# Reading a minibinder's interface with SdhE

The surface covered here is a mostly helical patch of the FAD assembly factor SdhE from Rhodospirillales, where hydrophobic side chains lie among charged ones. A 93-residue minibinder meets it with its first two helices. All structures and binding outcomes below are computed predictions, not measurements.

Target sequence: MAESLDIRRKRLKLLSHQRGMLETSLLLRAFAERFLPDLNADGLDRYEAVVDALDNDLMDWIVGKTPPPAHIDPGIIEIIKNIRNET

Starting binder: MEKEELRRRFKAIVRMAARLFRRIVRSASNEKEIESKADFTIQLFRANFKREVDEHSDEESEEEYKKMFEEAMKQMKKEAKTKLKEREERLEQ

Co-folded model of the target and the binder:
Amino acid sequence: MAESLDIRRKRLKLLSHQRGMLETSLLLRAFAERFLPDLNADGLDRYEAVVDALDNDLMDWIVGKTPPPAHIDPGIIEIIKNIRNET
Amino acid sequence: MEKEELRRRFKAIVRMAARLFRRIVRSASNEKEIESKADFTIQLFRANFKREVDEHSDEESEEEYKKMFEEAMKQMKKEAKTKLKEREERLEQ
């Protein structure tokens, strides 16, 4: 069954909330609320890769301990870093 | 002074985008990869620009910043393609 972009955005938003680490949940929720409405299918693919990442890896990228791997879009990570600095 | 804060935010967005475009050029193998990564970067930074600048501008400033943003993105994409072509020419020599 083909998933519409709207249904996909809702699913990714839900998955952004369902994380074991509070900080990654808050950061991904903020990203999802602000940006998912403006992303096309390719953009949602790129965000889904971030959602699929382990919390510890994601935090390592966000704090700058390790660079994100090639399959993780660096622009998404940079925006999440910016969101984190707003707090 | 709201106008000075908007100018600072706009400059920060453009600088961050420019940094990512340089990364795209360094890592890209071909023009298709440049196009794909550039289009997504522009999509992200347009959303970021909307949130950080557009929503805080008066009507007159809004159109001016939007025009400046779109021109900056267009130029960065053009430069990225040019730099890839120059790199390919050097490697073929």
């Amino acid at each position: 069954m083909a998933e519409s972009l709207d249904i996909r955005r809702k699913r990714l938003k839900l998955l952004s909330h369902q994380r074991g680490m509070l900080e990654t949940s808050l950061l991904l929720r903020a990203f999802a609320e602000r940006f998912l409405p403006d992303l096309n299918a390719d953009g949602l693919d790129r965000y889904e890769a971030v959602v699929d990442a382990l919390d510890n890896d994601l935090m390592d990228w966000i704090v700058g301990k390790t660079p994100p791997p090639a399959h993780i879009d660096p622009g998404i990570i940079e925006i999440i870093k910016n969101i984190r600095n707003e707090t | 002074m709201e106008k000075e804060e908007l100018r600072r935010r706009f400059k920060a967005i453009v600088r961050m985008a420019a940094r990512l475009f340089r990364r795209i050029v360094r890592s890209a193998s071909n023009e298709k990869e440049i196009e794909s990564k550039a289009d997504f970067t522009i999509q992200l930074f347009r959303a970021n620009f909307k949130r950080e600048v557009d929503e805080h501008s008066d009507e007159e400033s809004e159109e001016e910043y939007k025009k400046m943003f779109e021109e900056a993105m267009k130029q960065m994409k053009k430069e990225a393609k040019t730099k890839l072509k120059e790199r390919e020419e050097r490697l073929e020599q």

Each trial mutates the incumbent, the best binder up to that point, and is compared with it.

## 1. E62→L

Binder E62, on helix 3, has no steady contact with the target. Would you keep E62→L or drop it?

Keep it: predicted binding improves, and it becomes the incumbent. L62 makes no steady contact either, although binder R23 now rests on target P68. Any effect is probably indirect.

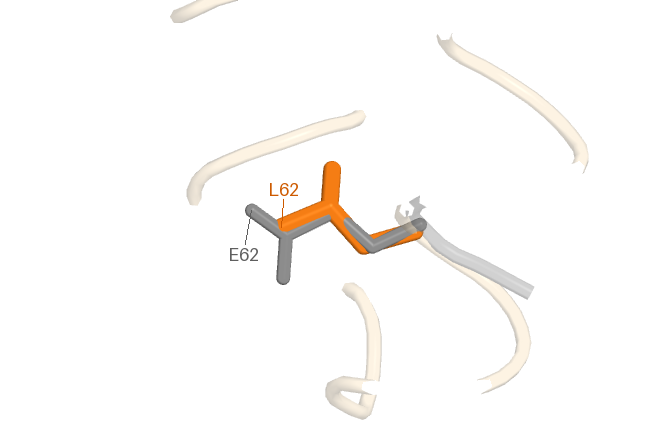
E62→L has no target residue near enough to draw; close-ups show old side chains in gray, new ones in orange and target residues in blue. The close-ups each come from a single predicted structure, whose polar contacts are dashed; the description keeps to bonds found in a majority of the models.

## 2. L20→T/F40→K/R51→Q

Binder L20 lies against target P74, G75 and E78, F40 against G43, R46, D73 and I76, and R51 against the like-charged R34. Is L20→T/F40→K/R51→Q good or bad for binding?

Very bad, in the prediction, which finds no reliable placement for the binder. Losing two hydrophobic side chains and bringing lysine near target R46 could both contribute.

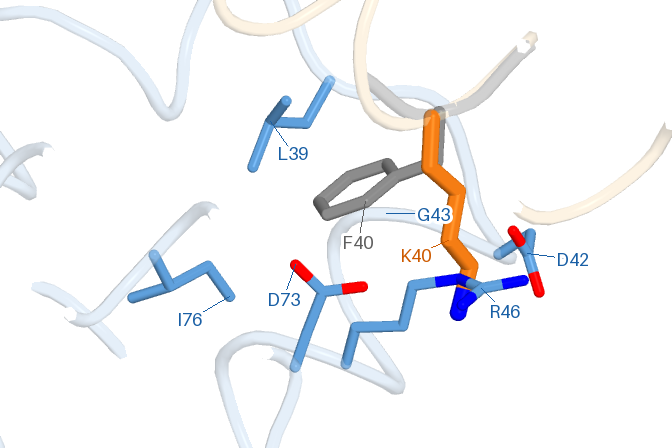
F40→K, overlaid on the earlier pose, with target G43, R46, D73 and I76.

## 3. S36→T

Binder S36 hydrogen-bonds to target R46. With S36→T, is binding tightened or loosened?

Loosened, by the look of the model. T36 only grazes target D42 and R46, and binder R23 leaves target P68. The added methyl may keep the hydroxyl from lining up with the arginine.

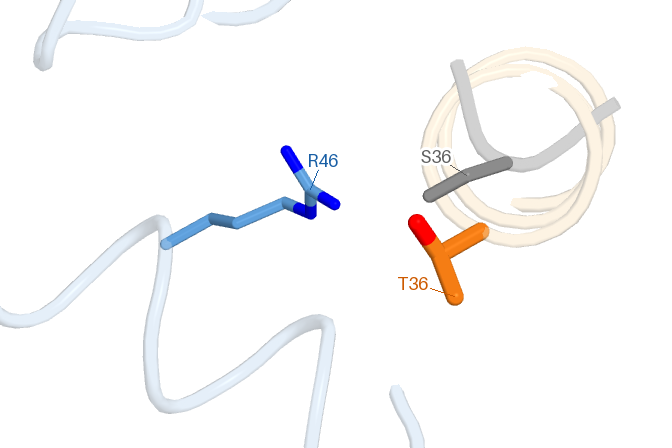
S36→T beside target R46.

## 4. A47→I

Binder A47 sits against target F35 and D38. What does A47→I do to binding?

It enhances predicted binding and is carried forward. I47 touches the same residues, probably covering the aromatic ring more fully. Binder F40 gains target L39, while R51 hydrogen-bonds to the backbone of target R34 and escapes its charge. Binder Q43 loses its packing on target L39, and L44 on F31.

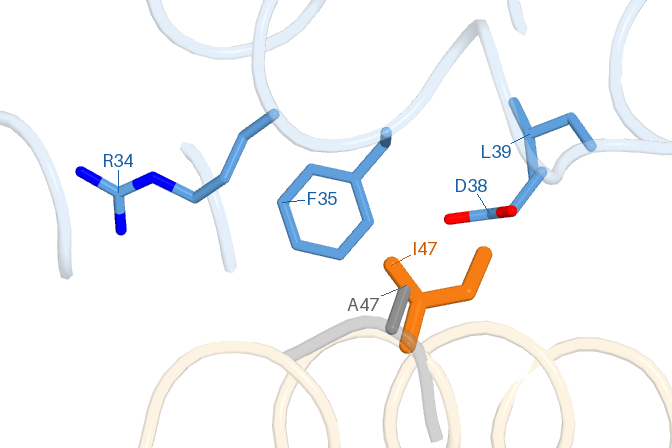
A47→I with target R34, F35, D38 and L39.

## 5. I47→E

Binder I47 rests on target F35 and D38. Is I47→E a gain, a loss or neutral?

A large predicted loss, with no dependable bound structure. A carboxylate is probably ill suited to both the nonpolar ring and the neighboring aspartate.

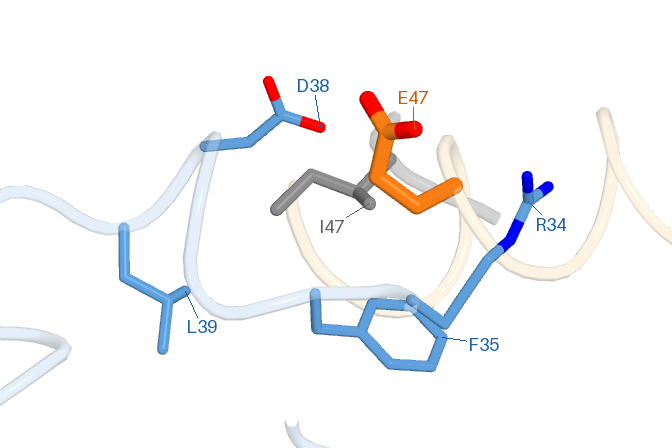
I47→E with target R34, F35, D38 and L39.

## 6. L20→M/S36→D/K50→E

Binder L20 touches target P74, G75 and E78, S36 hydrogen-bonds to R46, and K50 brushes D38. Would you keep L20→M/S36→D/K50→E or drop it?

Drop it: modelled binding suffers. D36 forms a salt bridge with target R46, and binder N48 hydrogen-bonds to target R34. However, M20 misses target G75 and E50 has no steady partner. Poorer packing or an acid near target D38 may outweigh the new bonds.

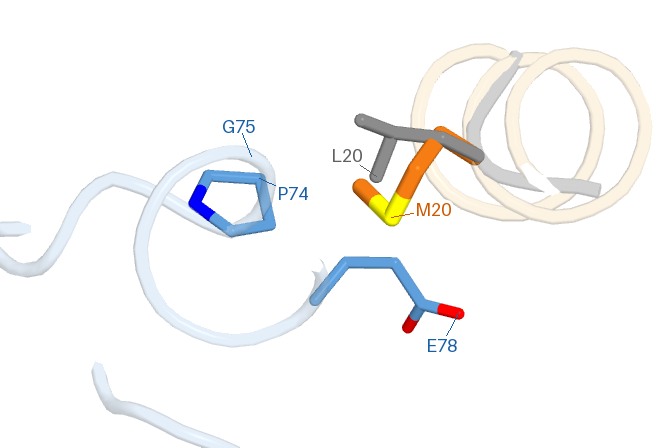
L20→M with target P74, G75 and E78.

## 7. L44→F

Binder L44 nestles among target F35, G75, I76 and I79. Is L44→F good or bad for binding?

Very bad, according to the model, which cannot settle on a complex. Both side chains are hydrophobic, so the likely problem is a rigid ring too bulky for this space.

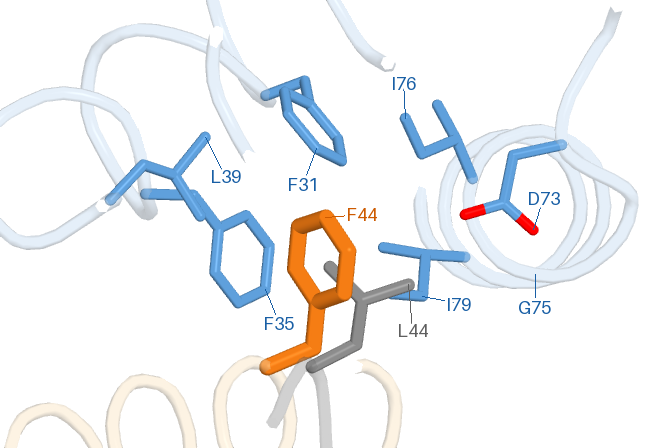
L44→F among target F31, F35, G75, I76 and I79.

## 8. L44→F/N48→D

Binder L44 contacts target F35, G75, I76 and I79, and N48 also leans on F35. Does L44→F/N48→D tighten or loosen binding?

Predicted binding loosens greatly, leaving the binder's position uncertain. L44→F does this alone, so we learn only that D48 fails to rescue it.

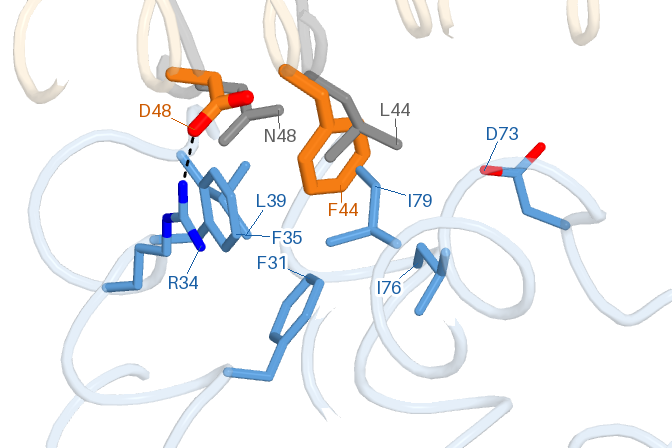
L44→F/N48→D with target F31, R34, F35, I76 and I79.

## 9. K37→F/Q43→L

Binder K37 has no steady target partner, and Q43 skims target D38, L39 and N40. How does K37→F/Q43→L affect binding?

It severely impairs predicted binding, and no trustworthy arrangement emerges. Both mutations replace polar groups at the interface's edge with hydrophobic ones, which may suit those positions poorly. Their effects cannot be separated.

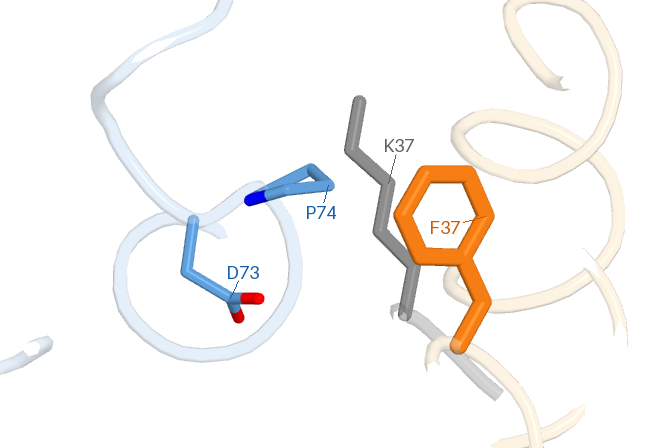
K37→F, overlaid on the earlier pose, with target D73 and P74.

## 10. Q43→F

Binder Q43 lightly touches target D38, L39 and N40. Would you label Q43→F a gain, a loss or neutral?

A large computed loss. F43 settles on target L39, but binder F40 loses that contact. The rings may compete for it, though this exchange hardly explains so large a drop.

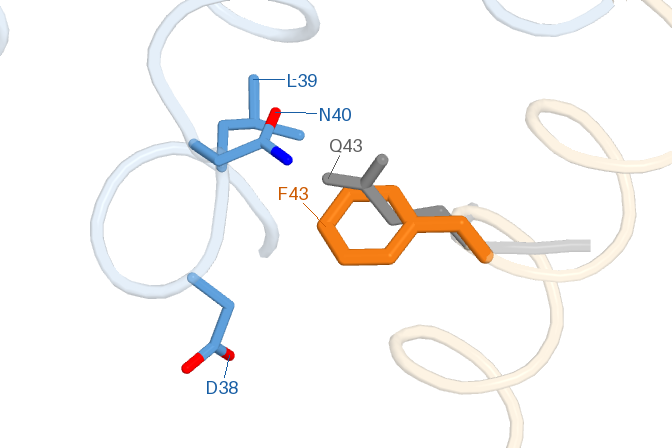
Q43→F with target D38, L39 and N40.

## 11. M16→S/R23→E

Binder M16 lies on target N82. Binder R23 touches target P74, forms a salt bridge with E78 and sits near the like-charged K81. Would you keep M16→S/R23→E or drop it?

Either way: predicted binding hardly shifts, and the incumbent stays. S16 hydrogen-bonds to target E78 and N82, while E23 has no steady contact. The new bonds may offset the lost salt bridge.

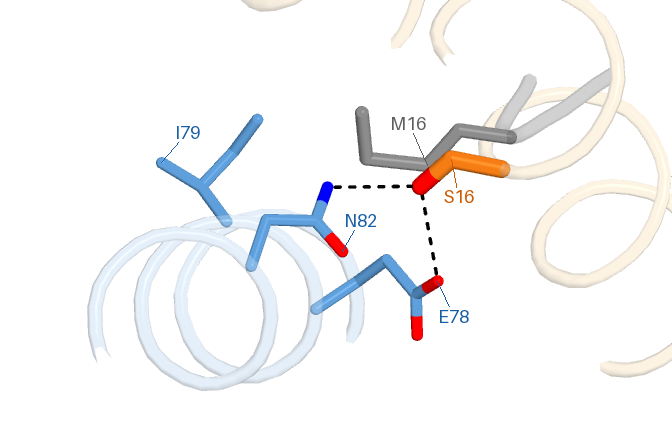
M16→S with target E78, I79 and N82.

## 12. L20→F/E52→H

Binder L20 covers target P74, G75 and E78, and E52 is near the like-charged target E86. Is L20→F/E52→H good or bad for binding?

Very bad, as modelled, with no convincing docked structure. H52 should ease the repulsion, so crowding by F20 is the likelier cause, though neither mutation is tested alone.

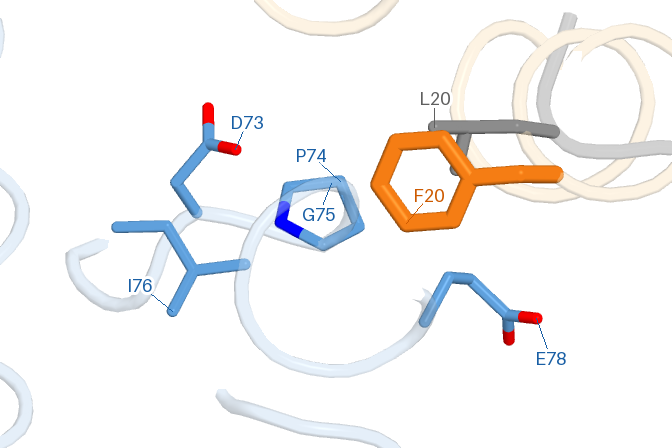
L20→F, overlaid on the earlier pose, with target P74, G75 and E78.

## 13. Q43→E/L44→A

Binder Q43 grazes target D38, L39 and N40, while L44 fits among F35, G75, I76 and I79. With Q43→E/L44→A, is binding tightened or loosened?

Greatly loosened, the prediction suggests, and the complex is poorly defined. A44 could leave the hydrophobic patch unfilled, and E43 could repel target D38.

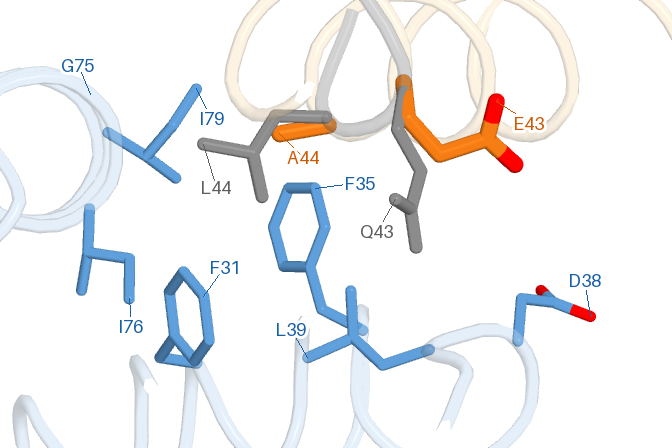
Q43→E/L44→A, overlaid on the earlier pose, with target F35, D38, L39, I76 and I79.

## 14. S36→F/I47→T

Binder S36 hydrogen-bonds to target R46, and I47 lies over F35 and D38. What does S36→F/I47→T do to binding?

It badly impairs computed binding, leaving no credible placement. F36 cannot make serine's hydrogen bond, and T47 offers target F35 less nonpolar surface. Either or both may be responsible.

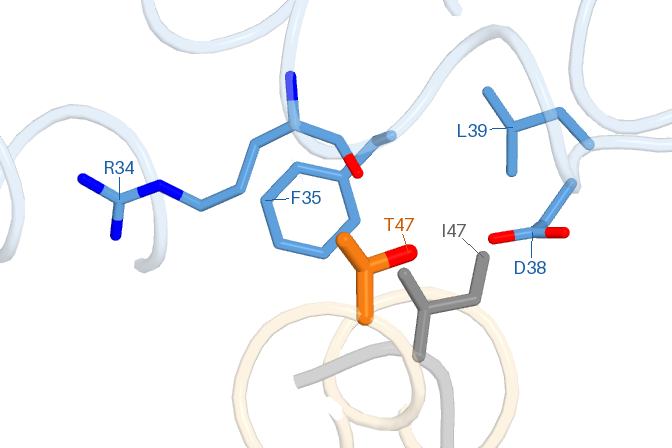
I47→T, overlaid on the earlier pose, with target R34, F35, D38 and L39.

## 15. S36→D/N48→A

Binder S36 has its hydrogen bond to target R46, and N48 rests against target F35. Is S36→D/N48→A a gain, a loss or neutral?

A predicted gain, giving a new incumbent. D36 forms a salt bridge with target R46, and A48 still touches F35 without placing a polar amide against it. Neither earns sole credit, and D36 also appears in the weaker variant of trial 6, so context evidently matters.

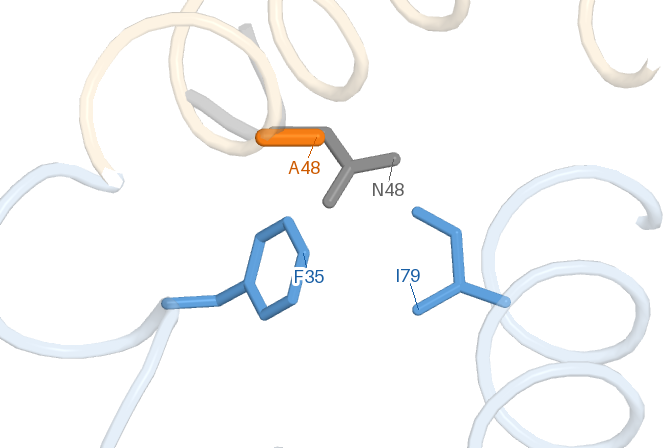
N48→A with target F35 and I79.

## 16. M16→R/R23→K/L91→E

Binder M16 touches target E78, I79 and N82, and R23 pairs with E78 close to K81. Binder L91, on helix 3, has no steady target contact. Would you keep M16→R/R23→K/L91→E or drop it?

Keep it: modelled binding improves, and all three are carried forward. R16 touches only target N82, K23 retains the salt bridge and the nearby like charge, and E91 finds no partner. These contacts do not explain the improvement.

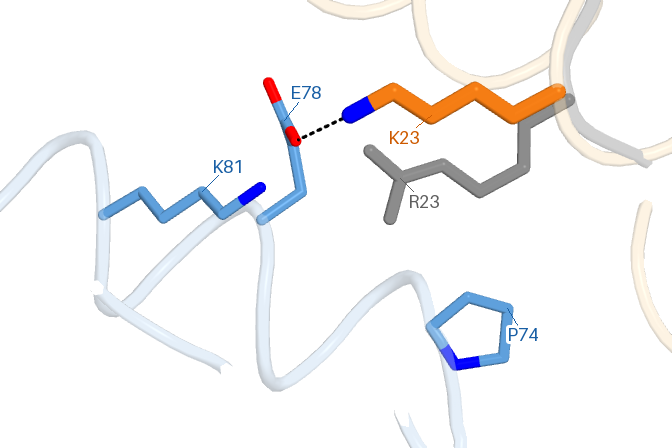
R23→K with target P74, E78 and K81.

## 17. R19→K/T41→G

Binder R19 forms a salt bridge with target E78, while T41 has no steady target contact. Is R19→K/T41→G good or bad for binding?

Good, in the prediction, and both are kept. K19 lies against target E78 without the salt bridge, and G41 has no steady contact. Binder L44 regains target F31 as I47 loses target L39. A small shift of helix 2 might help, but the cause is unclear.

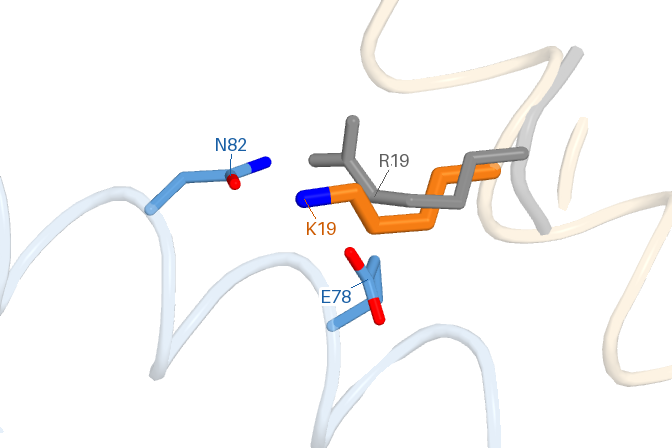
R19→K with target E78 and N82.

## What SdhE asks of a binder

The best design overall comes from trial 17 and carries E62→L/A47→I/S36→D/N48→A/M16→R/R23→K/L91→E/R19→K/T41→G. Its interface is modelled with confidence, and its predicted binding is far better than the starting binder's.

Final binder: MEKEELRRRFKAIVRRAAKLFRKIVRSASNEKEIEDKADFGIQLFRIAFKREVDEHSDEESLEEYKKMFEEAMKQMKKEAKTKLKEREEREEQ

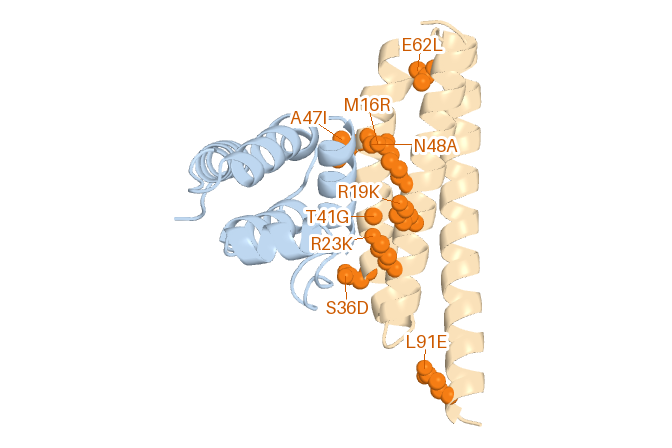
The final complex, with the target in pale blue, the binder in pale orange and side chains that differ from the start as orange spheres.

The predictions favor a closely fitted hydrophobic center. Binder L44 meets target F31, F35, G75, I76 and I79, and I47 covers F35 and D38, the clearest gain from a single interface mutation. Binder F40 spans target L39, G43, R46, D73 and I76, while F45 touches I79 and L20 lies on P74, G75 and E78. Positions 20 and 40 change only alongside other mutations, so their preferences are less certain.

Around this center, the favored design pairs opposite charges: binder D36 with target R46, K50 and R51 with target D38, and K23 with target E78. Not every salt bridge appears essential, since the one at binder position 19 disappears in an improved variant.

The predictions argue against phenylalanine at binder positions 43 and 44, glutamate at 47 and threonine at 36. Here, a side chain's shape and neighbors seem to matter more than added hydrophobic bulk.